# Designing a minibinder against a bacterial DUF4345 domain-containing protein

The target is a bacterial DUF4345 domain-containing protein.

Target sequence: MDALNQAGALVMIALGGMGLFFPETAARFVSVAPVGKLGKSELRATYGGFFLALGLGCIVLGSPEVYRVIGIAWLGAAIGRTISIAVDRSVSYKNFGGVFFEAAIGGALSV

Starting binder: SREEKIAAIGELLTSIANKIATLFALLPDIQEAEANSGDEDNKKLADKLLAELVKLLIEVIIHMISATILTIELE

A model of the two together, with the target as the first chain:
Amino acid sequence: MDALNQAGALVMIALGGMGLFFPETAARFVSVAPVGKLGKSELRATYGGFFLALGLGCIVLGSPEVYRVIGIAWLGAAIGRTISIAVDRSVSYKNFGGVFFEAAIGGALSV
Amino acid sequence: SREEKIAAIGELLTSIANKIATLFALLPDIQEAEANSGDEDNKKLADKLLAELVKLLIEVIIHMISATILTIELE
């Protein structure tokens, strides 16, 4: 078990805590406007409970294979963001940082 | 050898840092070209710069994957 794996899981736990307990803050952080009360539920579920459970699950199960599956998912996010930059022309410092962050956390979880 | 893998990881991380610096340097040029894209020459410039930016992002991802694989092999 690697310190990089644990750091990646802790980041996910922190992001999940923000989404579950502070959905408005999470919405601003990810630049997503929730549509009504259902949209707030989506933030608490997806950016909250989902991330929290994934991060906690990585720590509890602890195997390299568990970490690597989740790391691959973050690399998928980096690819999806890169596609959006190309297709949607969404060029900004935040988007560049997003690709780097998602690739970096994906790598940390996969080692 | 272990030393060769450590050196390769270092080179990949250096390459990633340089590509990120290039990406940040391109941003004002792309934003300017987009703002003036009513003109056909500036629209072509914006498309060219966007393609270059996307290429650099893909290279960052590939280099990060390579560094990850080498780090796994050191274990």
């Amino acid at each position: 078990m690697d310190a990089l794996n644990q750091a990646g899981a802790l980041v996910m736990i922190a992001l999940g805590g923000m989404g579950l307990f502070f959905p408005e803050t999470a919405a601003r952080f990810v630049s997503v406007a929730p549509v009504g009360k259902l949209g707030k539920s989506e933030l608490r579920a997806t950016y909250g409970g989902f991330f929290l459970a994934l991060g906690l699950g990585c720590i509890v199960l602890g195997s390299p294979e568990v970490y690597r599956v989740i790391g691959i998912a973050w690399l998928g996010a980096a690819i999806g963001r890169t596609i959006s930059i190309a297709v949607d022309r969404s060029v900004s410092y935040k988007n560049f940082g997003g690709v780097f962050f998602e690739a970096a956390i994906g790598g940390a979880l996969s080692v | 050898s272990r030393e060769e893998k450590i050196a390769a990881i270092g080179e990949l991380l250096t390459s990633i840092a340089n590509k990120i610096a290039t990406l940040f340097a391109l941003l004002p040029d792309i934003q300017e070209a987009e703002a003036n894209s009513g003109d056909e020459d500036n629209k072509k410039l914006a498309d060219k710069l966007l393609a270059e930016l996307v290429k650099l992002l893909i290279e960052v991802i590939i280099h990060m994957i390579s560094a990850t694989i080498l780090t796994i092999e050191l274990e």

All structures and outcomes here are computer predictions of binding, not measurements.

## Around target R89, V91 and F96

Problem: What does E34→D, in the binder's first helix, do?

Solution: The modelled interface deteriorates, and the starting design remains the parent sequence. Binder E34 forms a salt bridge with target R89, whereas the variant cannot be placed reliably. Aspartate keeps the charge but is one carbon shorter, so it may lack the reach.

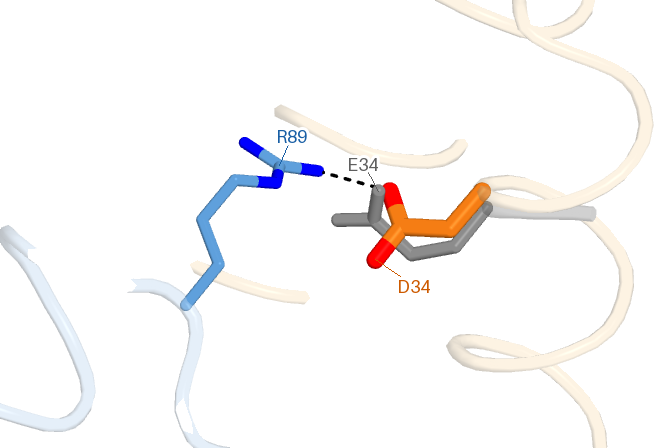
E34→D beside target R89, with the old side chain gray, the new one orange and the target's residues blue. The close-ups each come from a single predicted structure, whose polar contacts are dashed; a bond that most other predictions lack is treated as absent in the text.

Problem: How do L53→Y and I61→V fare together in the second helix?

Solution: The pair underperforms in silico and is dropped. Binder L53 rests against target F96, and I61 against target A78, I79 and V99. The variant has no dependable binding position, so crowding by tyrosine and thinner packing by valine both remain possible causes.

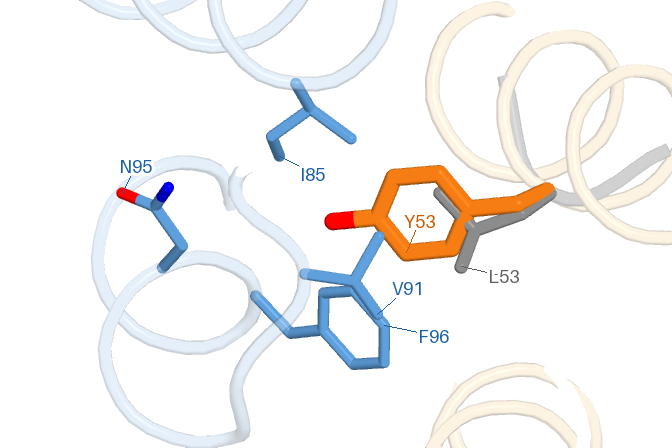
L53→Y, overlaid on the parent's pose, with target I85, V91, N95 and F96.

Problem: What follows from L27→P with E34→K in the first helix?

Solution: This round gives a predicted loss, and the parent sequence stays. Binder L27 nestles among target V91, S92, Y93 and F96, while E34 pairs with target R89. The variant's placement is uncertain. Proline may distort the helix, and lysine may repel the arginine.

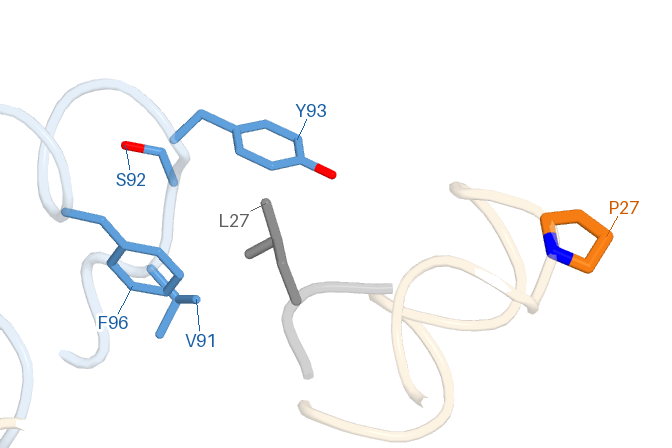
L27→P, overlaid on the parent's pose, with target V91, S92, Y93 and F96.

Problem: What about F24→Y and L27→I, a helical turn apart?

Solution: The modelled interface improves, and both enter the parent sequence. Binder Y24 retains contact with target Y93 and F96 and adds a hydrogen bond to the target's G97 backbone, while I27 keeps leucine's partners. Binder Q31 gains a hydrogen bond to the backbone of target V91, though binder L57, I61 and T68 lose some packing. The new bonds may help, but neither substitution is tested alone.

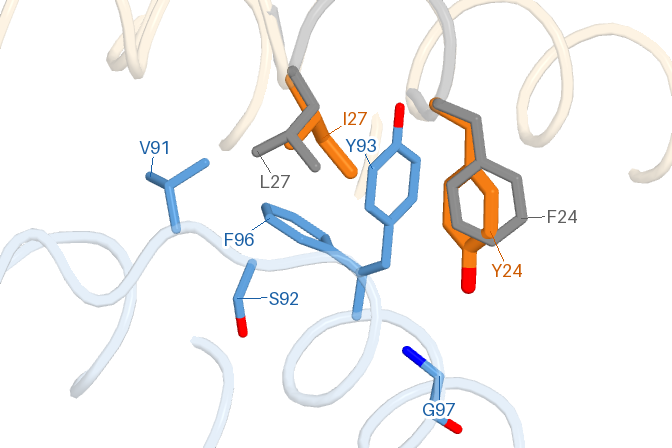
F24→Y and L27→I with target V91, S92, Y93, F96 and G97.

Problem: How does the first helix respond to Q31→M?

Solution: The variant underperforms in silico and is set aside. Methionine's side chain cannot donate the hydrogen bond that glutamine gives the backbone of target V91. That is a plausible cause, although no trustworthy arrangement emerges to confirm it.

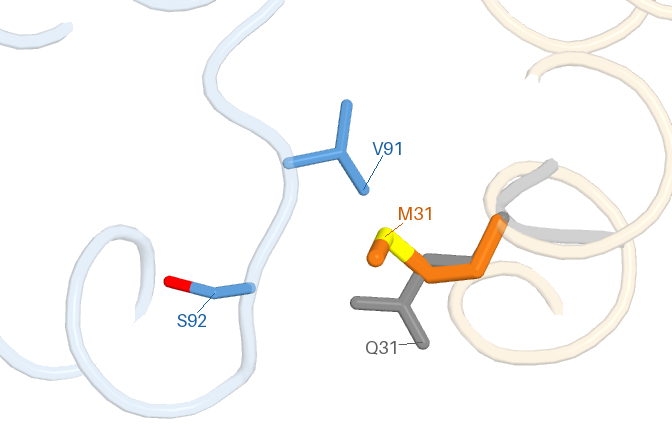
Q31→M, overlaid on the parent's pose, with target V91 and S92.

Problem: What happens with D47→H in the second helix?

Solution: The predicted loss is large, so D47 stays. This binder aspartate also forms a salt bridge with target R89, and the variant finds no convincing position. Histidine, bulkier and mostly neutral, probably fits poorly beside the arginine.

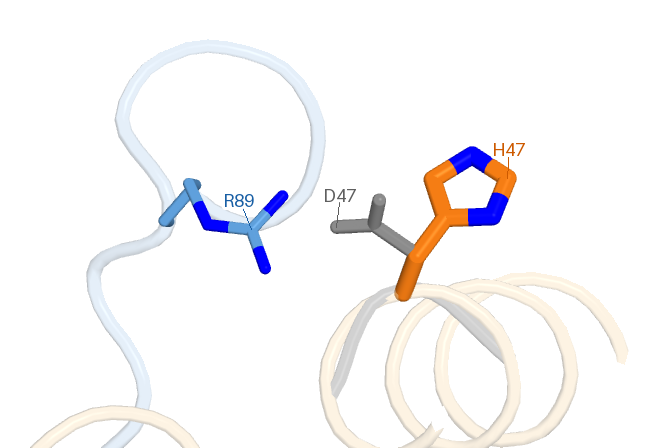
D47→H, overlaid on the parent's pose, with target R89.

## The chain ends and the aromatic patch

Problem: What comes of I30→F in the first helix with E75→Q at the binder's C-terminus?

Solution: The modelled interface improves greatly, and both are carried forward. Binder F30 meets target V91, as isoleucine does. Q75 lies against target M1 without glutamate's hydrogen bond to its backbone, and binder L23 now reaches target F100. The ring may cover V91 better, but these modest changes do not explain so large a gain or show which substitution supplies it.

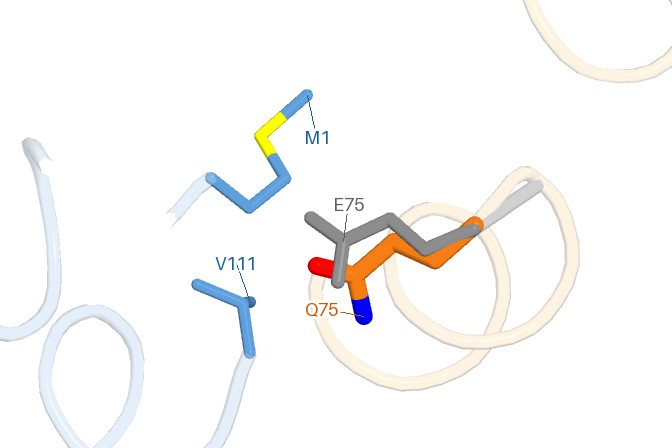
E75→Q with target M1 and V111.

Problem: Does Y24→F, restoring the binder's original residue, change anything?

Solution: The prediction is about level, and Y24 stays. Phenylalanine touches target Y93 and F100 but gives up contact with F96 and hydrogen bonds to the Y93 and G97 backbones. In this background, the ring seems to matter more than the hydroxyl.

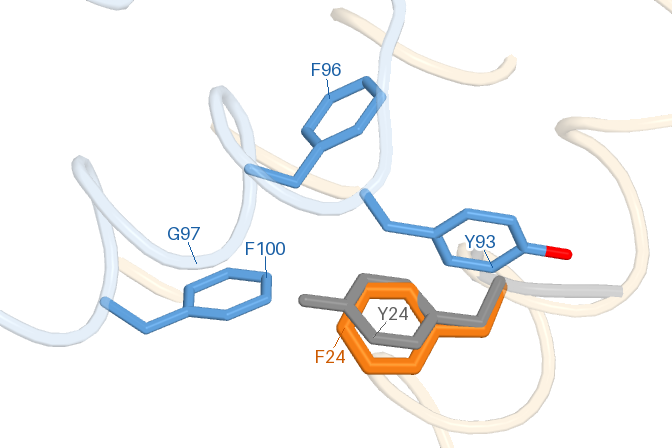
Y24→F with target Y93, F96, G97 and F100.

## Along the target helix bearing T82

Problem: What is the effect of I61→L in the second helix?

Solution: It brings a predicted gain and joins the parent sequence. Leucine keeps the contact with target V99 and adds T82, perhaps because branching farther from the backbone fits this spot better. Elsewhere, binder T71 picks up target M1, while binder L23 leaves target F100.

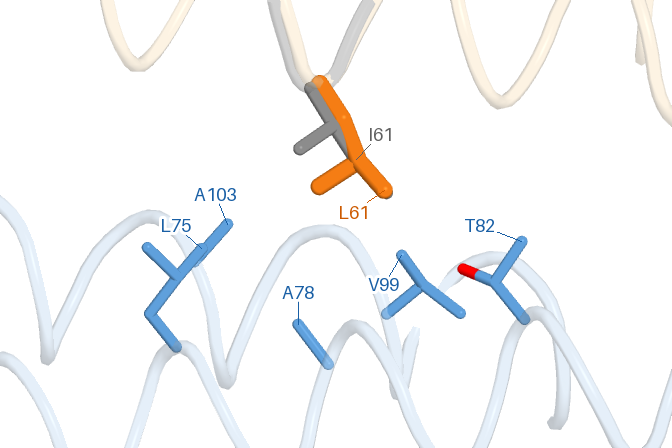
I61→L with target L75, A78, T82, V99 and A103.

Problem: How does the binder take to D47→N?

Solution: The modelled interface holds steady, and D47 is retained. A hydrogen bond replaces the salt bridge to target R89. Together with the histidine result, this suggests that a compact polar partner matters more here than charge.

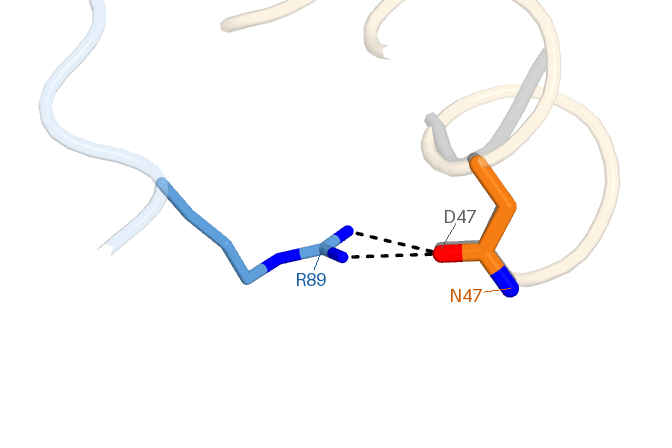
D47→N beside target R89.

Problem: What does V54→L do in the second helix?

Solution: It makes little difference in silico, so V54 remains. Valine touches target A86, and the longer leucine also reaches I85. The extra contact apparently adds little.

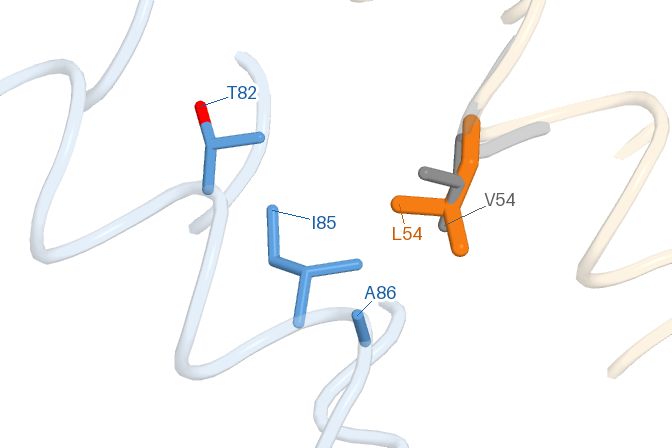
V54→L with target T82, I85 and A86.

Problem: And L57→D, a turn farther along?

Solution: It outperforms the parent sequence in silico and is adopted. Leucine lies among target T82, F96, V99 and F100. Aspartate keeps only T82 and F96 but hydrogen-bonds to T82, while binder Y24 loses touch with target F100. Giving the threonine hydroxyl a partner may outweigh the lost hydrophobic packing.

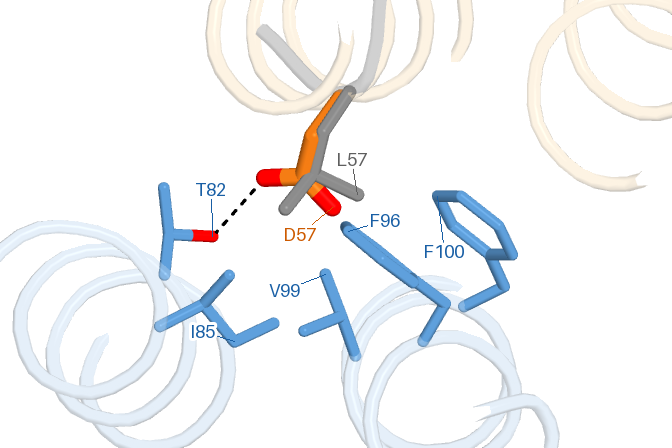
L57→D with target T82, I85, F96, V99 and F100.

## Across both binder helices

Problem: How do I20→E and Q31→V fare in the first helix?

Solution: The modelled interface deteriorates sharply, and neither is kept. Binder residue 20 moves from target F100 to F96, and V31 only grazes target V91, without glutamine's hydrogen bond. The binder shifts: its R2 pairs with target D2 and its K5 meets target S110 and V111, but hydrogen bonds to target Y93 and T82 disappear. Charge in the aromatic patch, the lost glutamine, or both could be responsible.

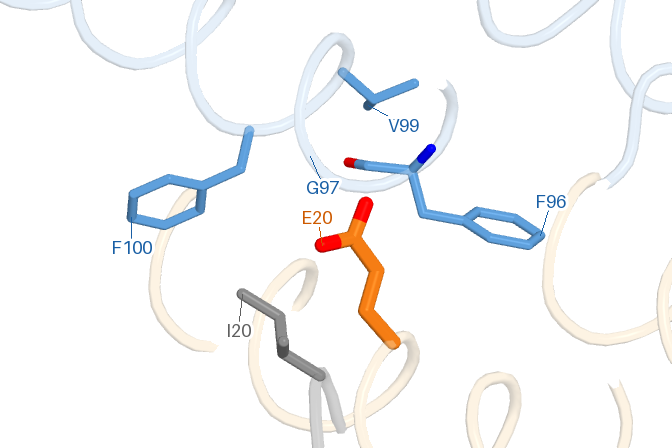
I20→E with target F96, G97, V99 and F100.

Problem: What results from L50→D with M64→K in the second helix?

Solution: A large predicted loss leaves the parent sequence unchanged. The binder adopts a different orientation, in which D50 forms a salt bridge with target R89 in place of leucine's packing. Binder M64 covers target A103 and A104, whereas K64 has no consistent partner. Lysine probably suits that nonpolar patch poorly, though the two effects cannot be separated.

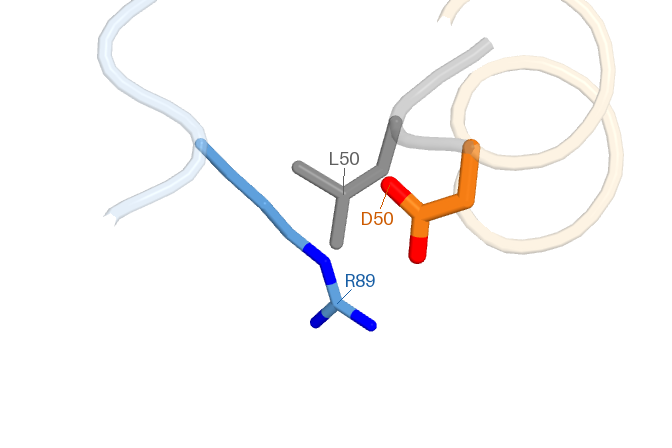
L50→D beside target R89, with the parent binder overlaid on the new pose.

Problem: What do L53→W and I72→Q do along the same helix?

Solution: Together they underperform in silico and are discarded. Binder W53 adds target I85 to leucine's partners, V91 and F96. Q72 trades target V111 for R68 and hydrogen-bonds to the target's S110 backbone. Despite further packing gains elsewhere, binder Y24, I27 and P28 lose their links to target G97, F96 and Y93, respectively. The bulky tryptophan may disturb the neighbouring helix's fit.

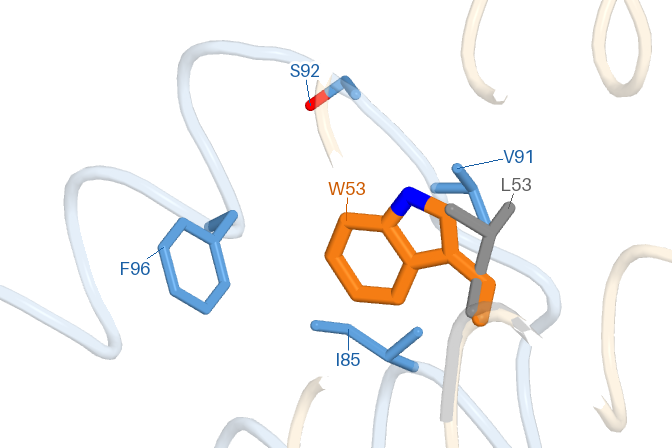
L53→W with target I85, V91, S92 and F96.

Problem: How does the second helix handle D57→N with T71→I?

Solution: The prediction barely moves, and the parent sequence stands. Binder N57 still hydrogen-bonds to target T82, suggesting that charge is dispensable. I71 keeps target V111 but loses M1. Binder Q31 also loses its bond to target V91, so that bond alone may not explain the earlier results at position 31.

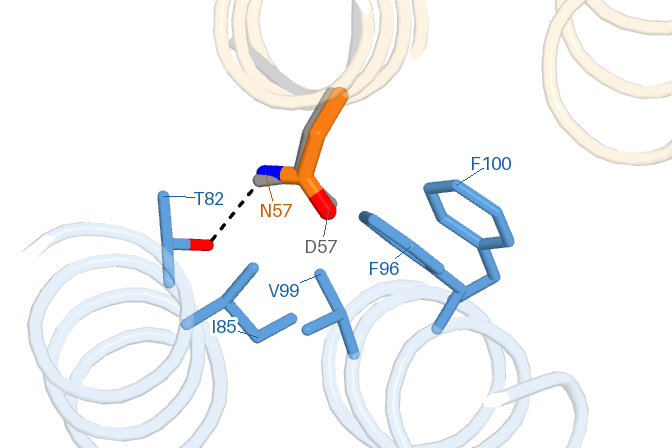
D57→N with target T82, I85, F96, V99 and F100.

Problem: What does I65→V do in the second helix?

Solution: The variant roughly ties in silico, so I65 stays. Both side chains touch target L75, and isoleucine's extra carbon seems unnecessary.

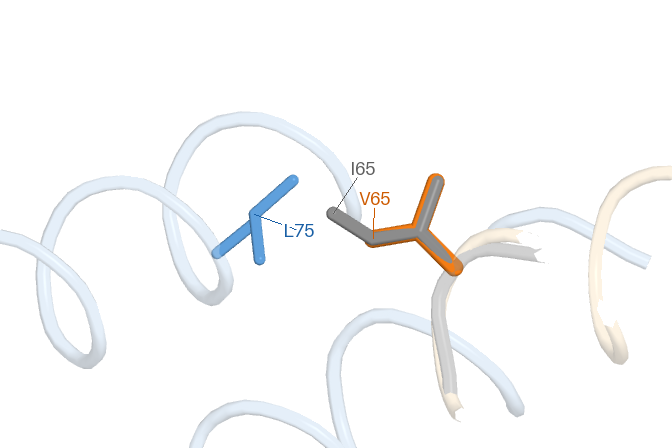
I65→V beside target L75.

## The whole interface

The best design carries F24→Y, L27→I, I30→F, L57→D, I61→L and E75→Q, and far outperforms the start in silico.

Final binder: SREEKIAAIGELLTSIANKIATLYALIPDFQEAEANSGDEDNKKLADKLLAELVKLDIEVLIHMISATILTIELQ

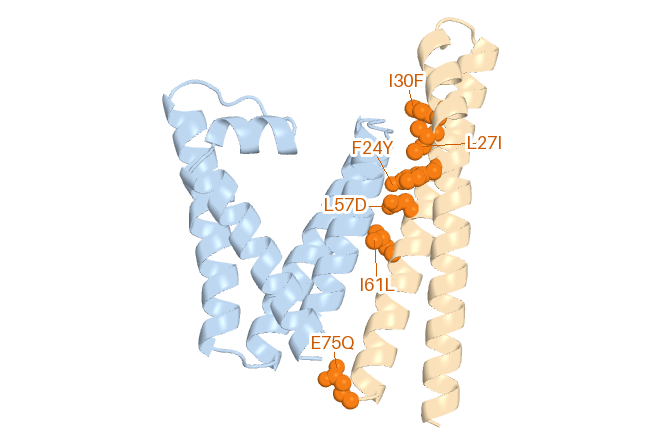
The final complex, with the target pale blue, the binder pale orange and side chains that differ from the start as orange spheres.

The predictions favor a binder that covers target V91, Y93, F96 and F100 with hydrophobic side chains at positions 20, 27, 30 and 53, plus an aromatic ring at 24. Binder L61 and M64 extend that surface over target V99, A103 and A104.

They also favor well-placed polar partners: glutamate at 34 and aspartate or asparagine at 47 for target R89, aspartate or asparagine at 57 for target T82, and glutamine at 31 beside the target's V91 backbone. Binder positions 54 and 65 tolerate modest aliphatic changes.

The predictions argue against aspartate at 34, histidine at 47 and methionine at 31. Less certainly, since each appears only in a paired substitution, they disfavor proline at 27, lysine at 34, large aromatics at 53 and charges at 20, 50 or 64.